# Redesigning a nanobody against a Spirurina PID domain-containing protein

The target, a PID domain-containing protein from Spirurina: MSTLTINSNSAAQFFTFPFRRRKQRYTINPPDENYNVIYLGNVLTIMAKGDECVEKPLNLMWKTYCSKQRVDLSMKLSITRSGLKAETKQLGVTEYWAHRITYCVAPSDYPRLFCWVYKHEGKRMKPDLRCHAVLCKRTSDPFIMERRLIEYLQTALQLTSLKKENISISK

The starting nanobody, numbered sequentially like the target: QVQLQESGGGLVQAGGSLRLSCAASGSTSNIDYMGWYRQAPGKQRELVAVILLKYIKYADSVKGRFTISRDNAKNTVYLQMDSLRPEDTAVYYCNATDATSTDDEYWGQGTQVTVSS

Modelled complex:
């Protein structure tokens, strides 16, 4: 079990970033799917949505990051139609499925942080909701990521509903 | 190569208004994100208001008092600041990013806003 939980420090599981070539000047694409970030870890939370569910987790992760003298956990974070894909050098790929991402935000008080709340598989009837956070390169990246992820989450919910409907019909 | 030029800062009494402007020049055809950040002495820089394409975001502390707008023809972003409070005192920085790169972001030099009580 990879330890991605942080109550007061980084629980680091990491993999190599696949490098992405800089886009050509002529390419008029949406912002990159991939962001080179520093993973700050995750903290347990009790609410699935709203700024209150991330306020204390973000404060804890940020304080921990600022107080530590350690090697940063580099991560390539990709925003996809199926959710988030996190790649680190040492642990390979971790996927955060869209239907389990309950919230995401670019918090105004932390201009380079982006975070999401994920419903991990809980044990024995206990929910396991965690706020995950990353430190972005550009101060604009968190809001760009927020808008992209929200759009993809909405699309994924629609596709999931259609798949469930199709499966029921085919029975 | 994008240059950002801020203007409109200054000294104003509490309850007053200021309008900040930030003009982008140079290779601006791919700028899709512009906005304002501020930093008070001893504090971290924080978001004030930003525009990404059709989306606008404000910090909670300024909602209802500040209005961001953008003139795409002039590549200029504005911040109308009304009902100013002493806690709005800070250096205000313009920020812009290039839609075609994840590495290119641009900052203005900052403009001081001082709100006296």
């Amino acid at each position: 079990m990879s330890t991605l939980t942080i109550n007061s420090n980084s629980a680091a599981q990491f993999f190599t970033f696949p490098f992405r070539r800089r886009k050509q000047r002529y390419t008029i694409n949406p912002p990159d799917e991939n962001y080179n970030v520093i993973y700050l870890g995750n903290v347990l939370t009790i609410m699935a949505k709203g700024d209150e569910c991330v306020e204390k987790p973000l404060n804890l992760m940020w304080k921990t990051y600022c107080s530590k003298q350690r090697v940063d956990l580099s991560m390539k974070l990709s925003i996809t139609r199926s959710g988030l894909k996190a790649e680190t050098k040492q642990l390979g790929v971790t996927e955060y499925w869209a239907h389990r991402i309950t919230y995401c935000v670019a918090p105004s008080d932390y201009p380079r942080l982006f975070c999401w709340v994920y419903k991990h598989e809980g044990k024995r009837m206990k929910p396991d909701l965690r706020c995950h956070a990353v430190l972005c390169k550009r101060t604009s990246d968190p809001f760009i990521m927020e808008r992209r992820l929200i759009e993809y989450l909405q699309t994924a919910l629609q596709l999931t509903s259609l798949k469930k409907e199709n499966i029921s019909i085919s029975k | 190569q994008v240059q950002l030029q801020e203007s409109g800062g200054g000294l104003v009494q509490a309850g007053g208004s200021l309008r900040l402007s930030c003009a982008a020049s140079g290779s601006t055809s791919n700028i899709d994100y512009m906005g304002w950040y501020r930093q008070a002495p001893g504090k971290q820089r924080e978001l004030v208001a930003v525009i990404l394409l059709k989306y606008i975001k404000y910090a909670d502390s300024v909602k209802g008092r500040f209005t961001i707008s953008r003139d795409n023809a002039k590549n200029t972003v504005y911040l109308q600041m009304d009902s100013l409070r002493p806690e709005d005192t800070a250096v205000y920085y313009c920020n812009a990013t290039d839609a075609t790169s994840t590495d290119d972001e641009y900052w203005g030099q900052g403009t001081q806003v001082t709100v006296s009580s």

All structures and shifts in binding here come from computation, not measurement.

## Variant 1: Y33R+Y58R

Problem: The binder's Y33, in CDR1, rests against target helix residues S140 and F143, while Y58 in CDR2 grazes target S108. What happens if both become arginine?

Solution: Predicted binding is much weaker, with no reliable pose. A flexible, charged side chain may be a poor partner for F143's ring, though either change could be responsible.

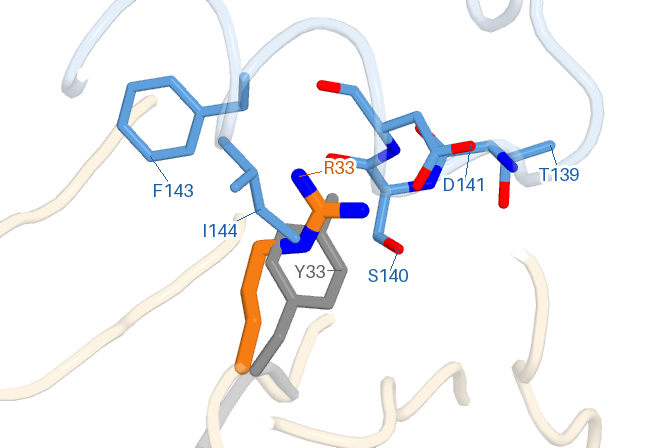
Y33R overlaid on the incumbent's pose near target S140 and F143, with the old side chain gray, the new one orange and target residues blue. Each close-up shows one of several predicted models, with close polar atoms joined by dashes; the text follows the consensus of the predictions, so the two can differ.

## Variant 2: Y55S+T102K

Problem: The binder's Y55, in CDR2, lies against target R147 and hydrogen-bonds to E151. In CDR3, T102's backbone bonds to target R138. How do serine and lysine compare?

Solution: They give far weaker predicted binding and an uncertain placement. Serine gives up the ring's packing surface, and lysine may be repelled by target K137 and R138.

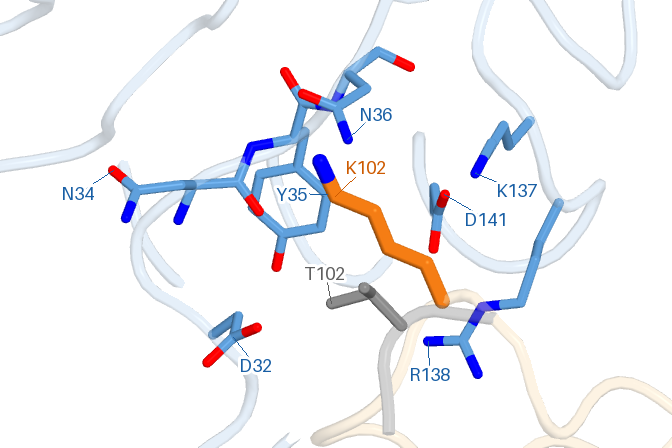
T102K overlaid on the incumbent's pose near target K137 and R138.

## Variant 3: Y58F+A59V

Problem: The binder's Y58 and A59 only brush target S108. What if both become more hydrophobic?

Solution: Predicted binding weakens sharply, and no convincing complex forms. Such light contacts do not explain the loss.

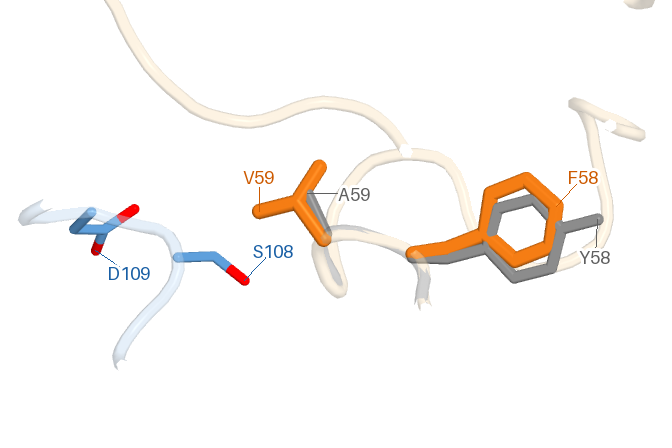
Y58F+A59V overlaid on the incumbent's pose beside target S108 and D109.

## Variant 4: A99S+S101K

Problem: In the binder's CDR3, A99 skims target P31, and S101's backbone hydrogen-bonds to target R138. What do serine and lysine do here?

Solution: Predicted binding is stronger, making this the incumbent. The pose shifts: S99 meets target I144 and bonds through its backbone to R148, while K101's backbone bonds to target E33 and R138. Binder Y33 also reaches I144. The added packing may outweigh the loss of binder T102's bond to R138 and D103's salt bridge to target K137.

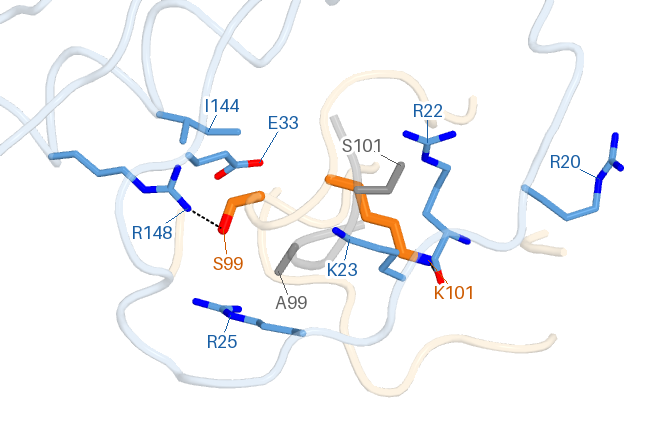
A99S+S101K, with the old binder overlaid on the new pose, near target E33, I144 and R148.

## Variant 5: Y33D+D103E

Problem: Binder Y33 now covers target S140, F143 and I144, while D103 in CDR3 hardly contacts target R138. What follows from a short acid at 33 and a longer one at 103?

Solution: The result is much weaker predicted binding, without a dependable pose. Charge against the nonpolar F143 and I144 is the likelier culprit.

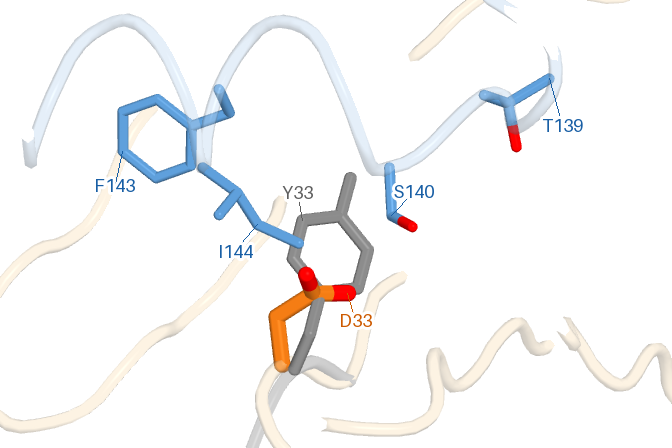
Y33D overlaid on the incumbent's pose by target S140, F143 and I144.

## Variant 6: Y33E+T100N

Problem: Binder Y33 sits on that same patch, and T100 in CDR3 grazes target R25, T27, E33 and R148. How do glutamate and asparagine fare?

Solution: Predicted binding is again far weaker, and the placement is unresolved. Despite its extra reach, glutamate probably shares aspartate's mismatch, although T100N may contribute.

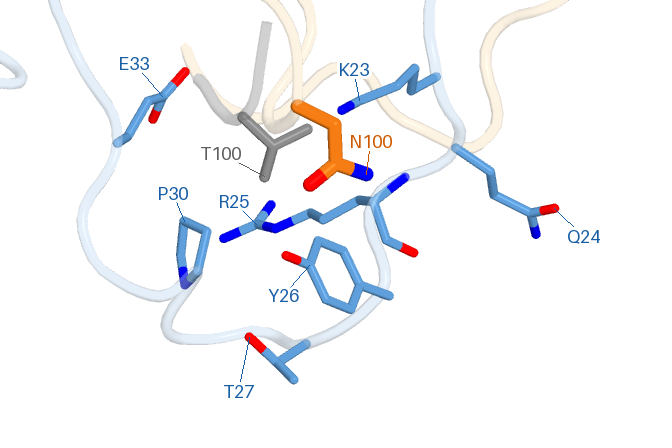
T100N overlaid on the incumbent's pose near target R25, T27 and E33.

## Variant 7: Y33M+D104V

Problem: Binder Y33 contacts target S140, F143 and I144, and D104 in CDR3 makes a backbone hydrogen bond to target R138. What if both turn aliphatic?

Solution: Predicted binding falls steeply, leaving no trustworthy pose. Position 33 may need a ring as well as hydrophobicity, but valine also removes an acid beside a basic target loop.

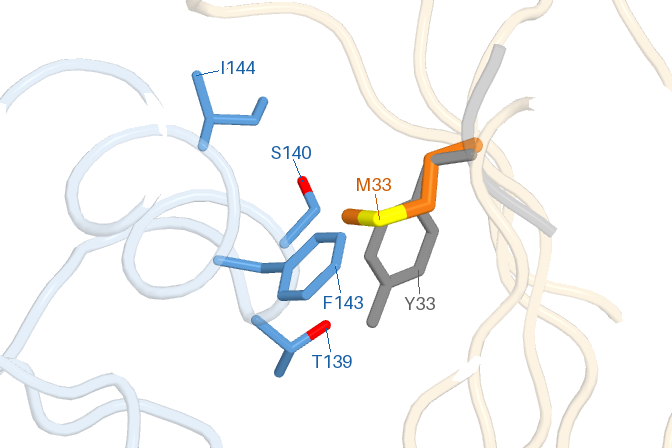
Y33M beside target S140, F143 and I144.

## Variant 8: D32F+D98E

Problem: The binder's D32, in CDR1, has no lasting target contact, while D98's backbone, in CDR3, bonds to target R138. What do larger side chains bring?

Solution: Predicted binding is about the same, so the incumbent stays. In a shifted pose, F32 reaches target I144, but binder Y33 and S99 leave it. Binder E98 and K101 lose their bonds to R138 while framework contacts grow, so gains and losses seem to cancel.

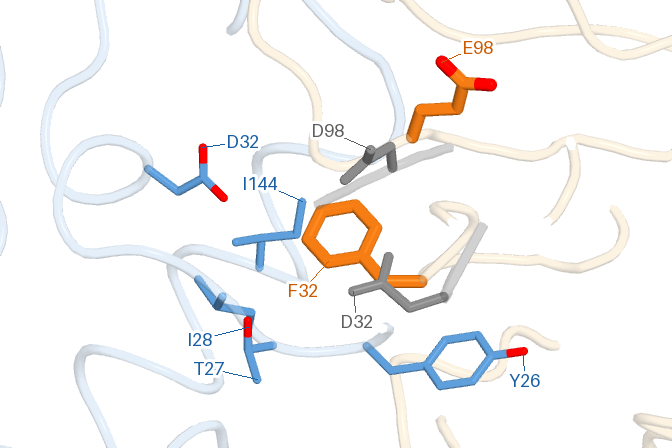
D32F+D98E, with the old binder overlaid on the new pose, near target I28 and I144.

## Variant 9: Y55D+D98N

Problem: Binder Y55 now leans on target F143 and R147, and D98's backbone bonds to target R138. What if 55 gains a negative charge and 98 loses one?

Solution: Predicted binding is much weaker. The pose moves, with D55 still contacting both partners and forming a salt bridge to R147, while N98 only skims R138. The ion pair may not repay the lost ring and backbone bond.

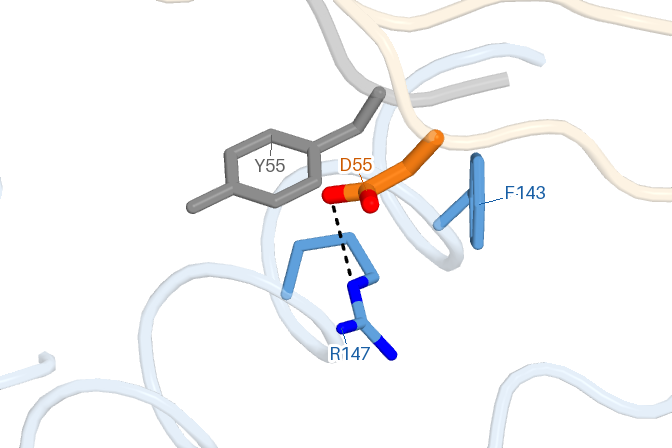
Y55D with target F143 and R147.

## Variant 10: Y55S+T100R

Problem: Binder Y55 lies on target F143 and R147, while T100 lightly touches target R25, T27, E33 and R148. What comes of shrinking one and lengthening the other?

Solution: The pair weakens predicted binding. S55 keeps R147 but loses F143. R100 contacts target P31 and bonds to the backbone of target N29 and D32, which may partly offset the missing ring.

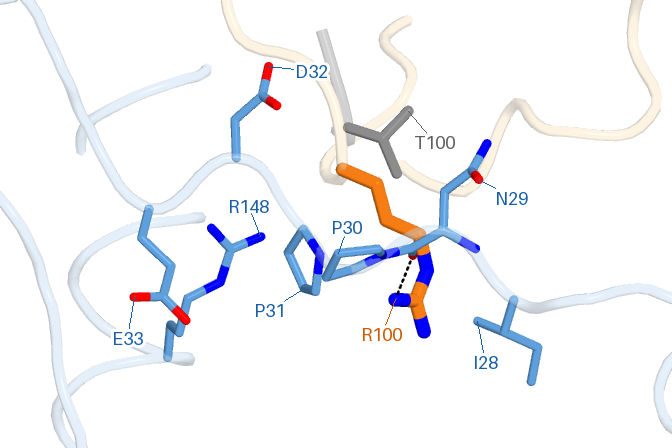
T100R near target N29, P31 and D32.

## Variant 11: Y55E+S99Y

Problem: Binder Y55 contacts target F143 and R147. Binder S99 touches target I144, and its backbone bonds to R148. How do glutamate and tyrosine perform?

Solution: Predicted binding is far weaker, with no settled pose. Losing the ring at 55 could be costly, as could crowding at 99.

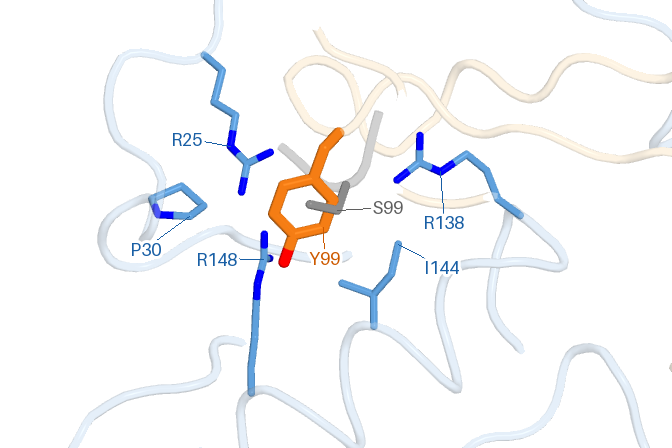
S99Y overlaid on the incumbent's pose near target I144 and R148.

## Variant 12: S99W+D104Q

Problem: Binder S99 sits by target I144 and R148, and D104's backbone bonds to target R138. What about tryptophan and a neutral amide?

Solution: A large drop in predicted binding follows, and the pose is uncertain. Tryptophan may be too bulky, while glutamine gives up charge near several target arginines.

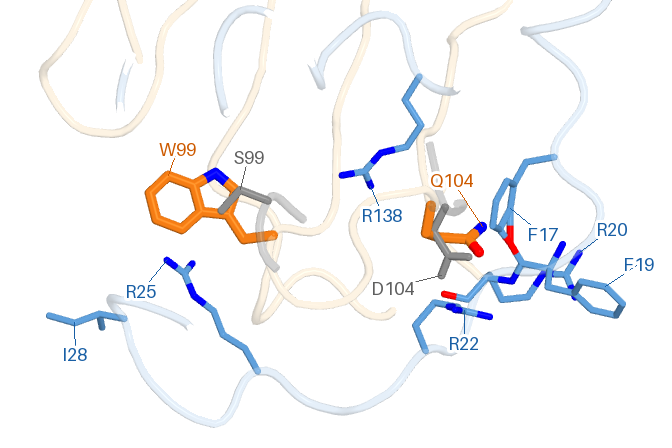
S99W+D104Q overlaid on the incumbent's pose near target R20, R25 and R138.

## Variant 13: Y55S+D104E

Problem: Binder Y55 rests on target F143 and R147, and D104's backbone bonds to target R138. What happens with serine at 55 and a longer acid at 104?

Solution: Predicted binding is much weaker. E104 keeps the backbone bond, but the pose shifts, S55 scarcely reaches its partners, and binder Y33 and S99 lose target I144. This suggests that the tyrosine helps seat the binder on the helix.

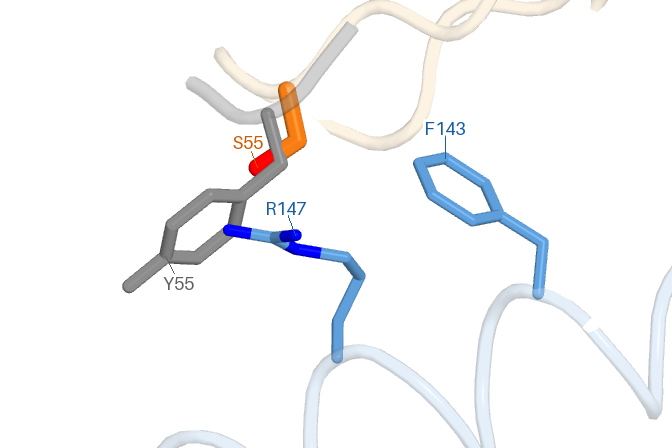
Y55S with target F143 and R147.

## Variant 14: N95S+S99T

Problem: At the base of CDR3, binder N95 grazes target T139 and S140. Binder S99 contacts target I144 and R148. What do serine and threonine change?

Solution: Predicted binding strengthens, and this variant becomes the incumbent. S95 only brushes T139, and T99 skims target N29 and I144, so their own contacts explain little. The shifted pose may matter more: framework Y37 now meets target P111, and binder L47 forms a backbone hydrogen bond with target S108.

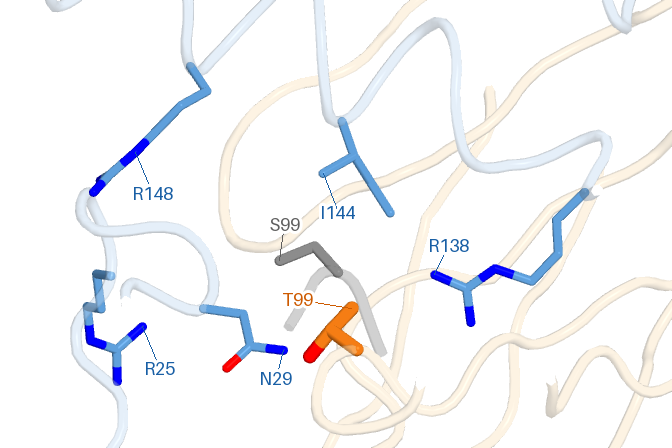
S99T near target N29, I144 and R148.

## Variant 15: S95Y+K101W

Problem: Binder S95 hardly reaches target T139, and K101's backbone bonds to target R138. What if both become aromatic?

Solution: Predicted binding is stronger, giving a new incumbent. Y95 packs against and hydrogen-bonds to target T139 and S140, while W101 lies along target R20, R21 and R22. As the pose shifts, binder D104 gains a salt bridge to R20 and Q44 bonds to target W62, though binder Y37 and E105 give up hydrogen bonds to T139.

Tyrosine plausibly fills spare room, and tryptophan's broad ring suits arginine side chains. Their separate contributions are unknown.

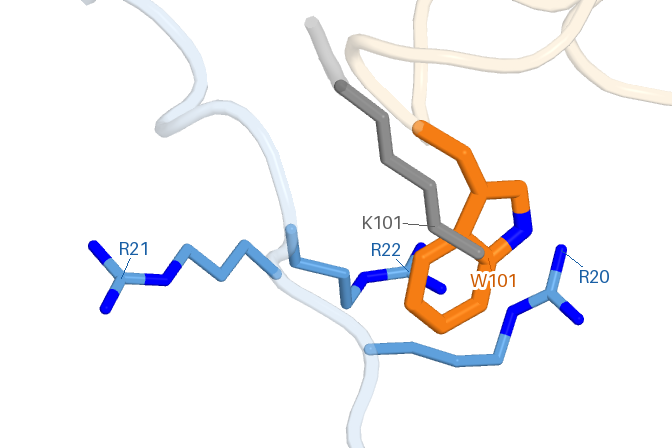
K101W with target R20, R21 and R22.

## Variant 16: Y55S+D104V

Problem: Binder Y55 contacts target F143 and R147, while D104 now pairs with target R20 and bonds through its backbone to R138. How do serine and valine fare?

Solution: Predicted binding is far weaker, with no credible pose. Removing a packing ring and a salt bridge together probably loosens both parts of the interface.

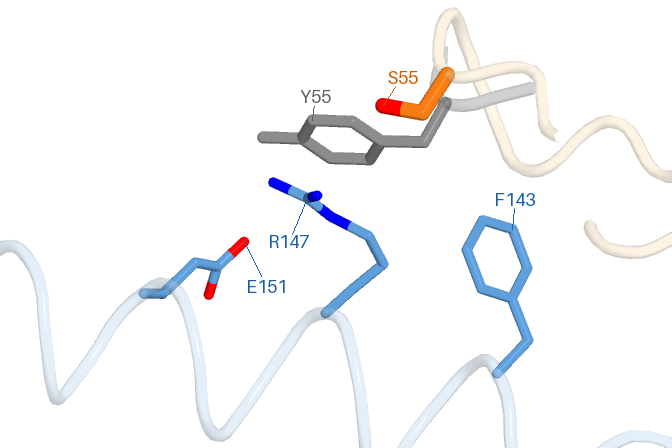
Y55S overlaid on the incumbent's pose near target F143, R147 and E151.

## What this target wants

The best design is variant 15, which differs from the start by N95Y+A99T+S101W. Its predicted binding is much stronger, and its interface is modelled with confidence.

Final sequence: QVQLQESGGGLVQAGGSLRLSCAASGSTSNIDYMGWYRQAPGKQRELVAVILLKYIKYADSVKGRFTISRDNAKNTVYLQMDSLRPEDTAVYYCYATDTTWTDDEYWGQGTQVTVSS

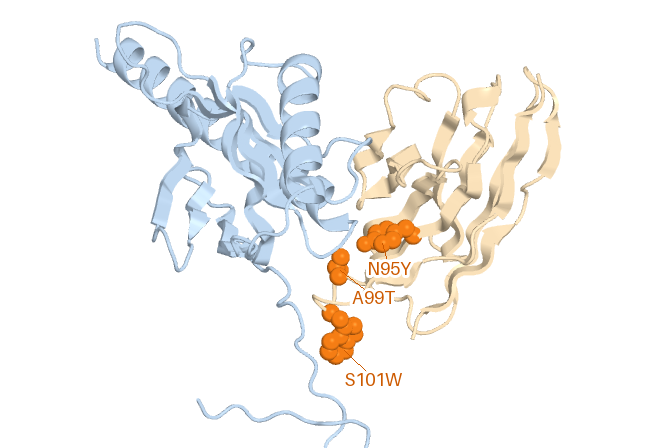
The final complex, with the target pale blue, the binder pale orange and side chains that differ from the start as orange spheres.

The predictions favor aromatic and nonpolar cover for the target helix around F143. Binder Y33, V50, L52 and Y55 supply it, with K57 pairing with target E146. Framework Y37 and L47 hold the target loop around S108 and P111.

In CDR3, they favor tyrosine at 95 against target T139 and S140, a small residue at 99, and tryptophan at 101 along target R20 to R22. Acids suit the surrounding positive charge: binder D32, D103 and D104 pair with target R25, K137 and R20, respectively, while the CDR3 backbone bonds to target R138.

The predictions argue against replacing binder Y33 or Y55, putting a large ring at 99, neutralizing D104 or altering Y58 and A59 together. Because every change was tried with a partner, these preferences for individual positions remain inferences.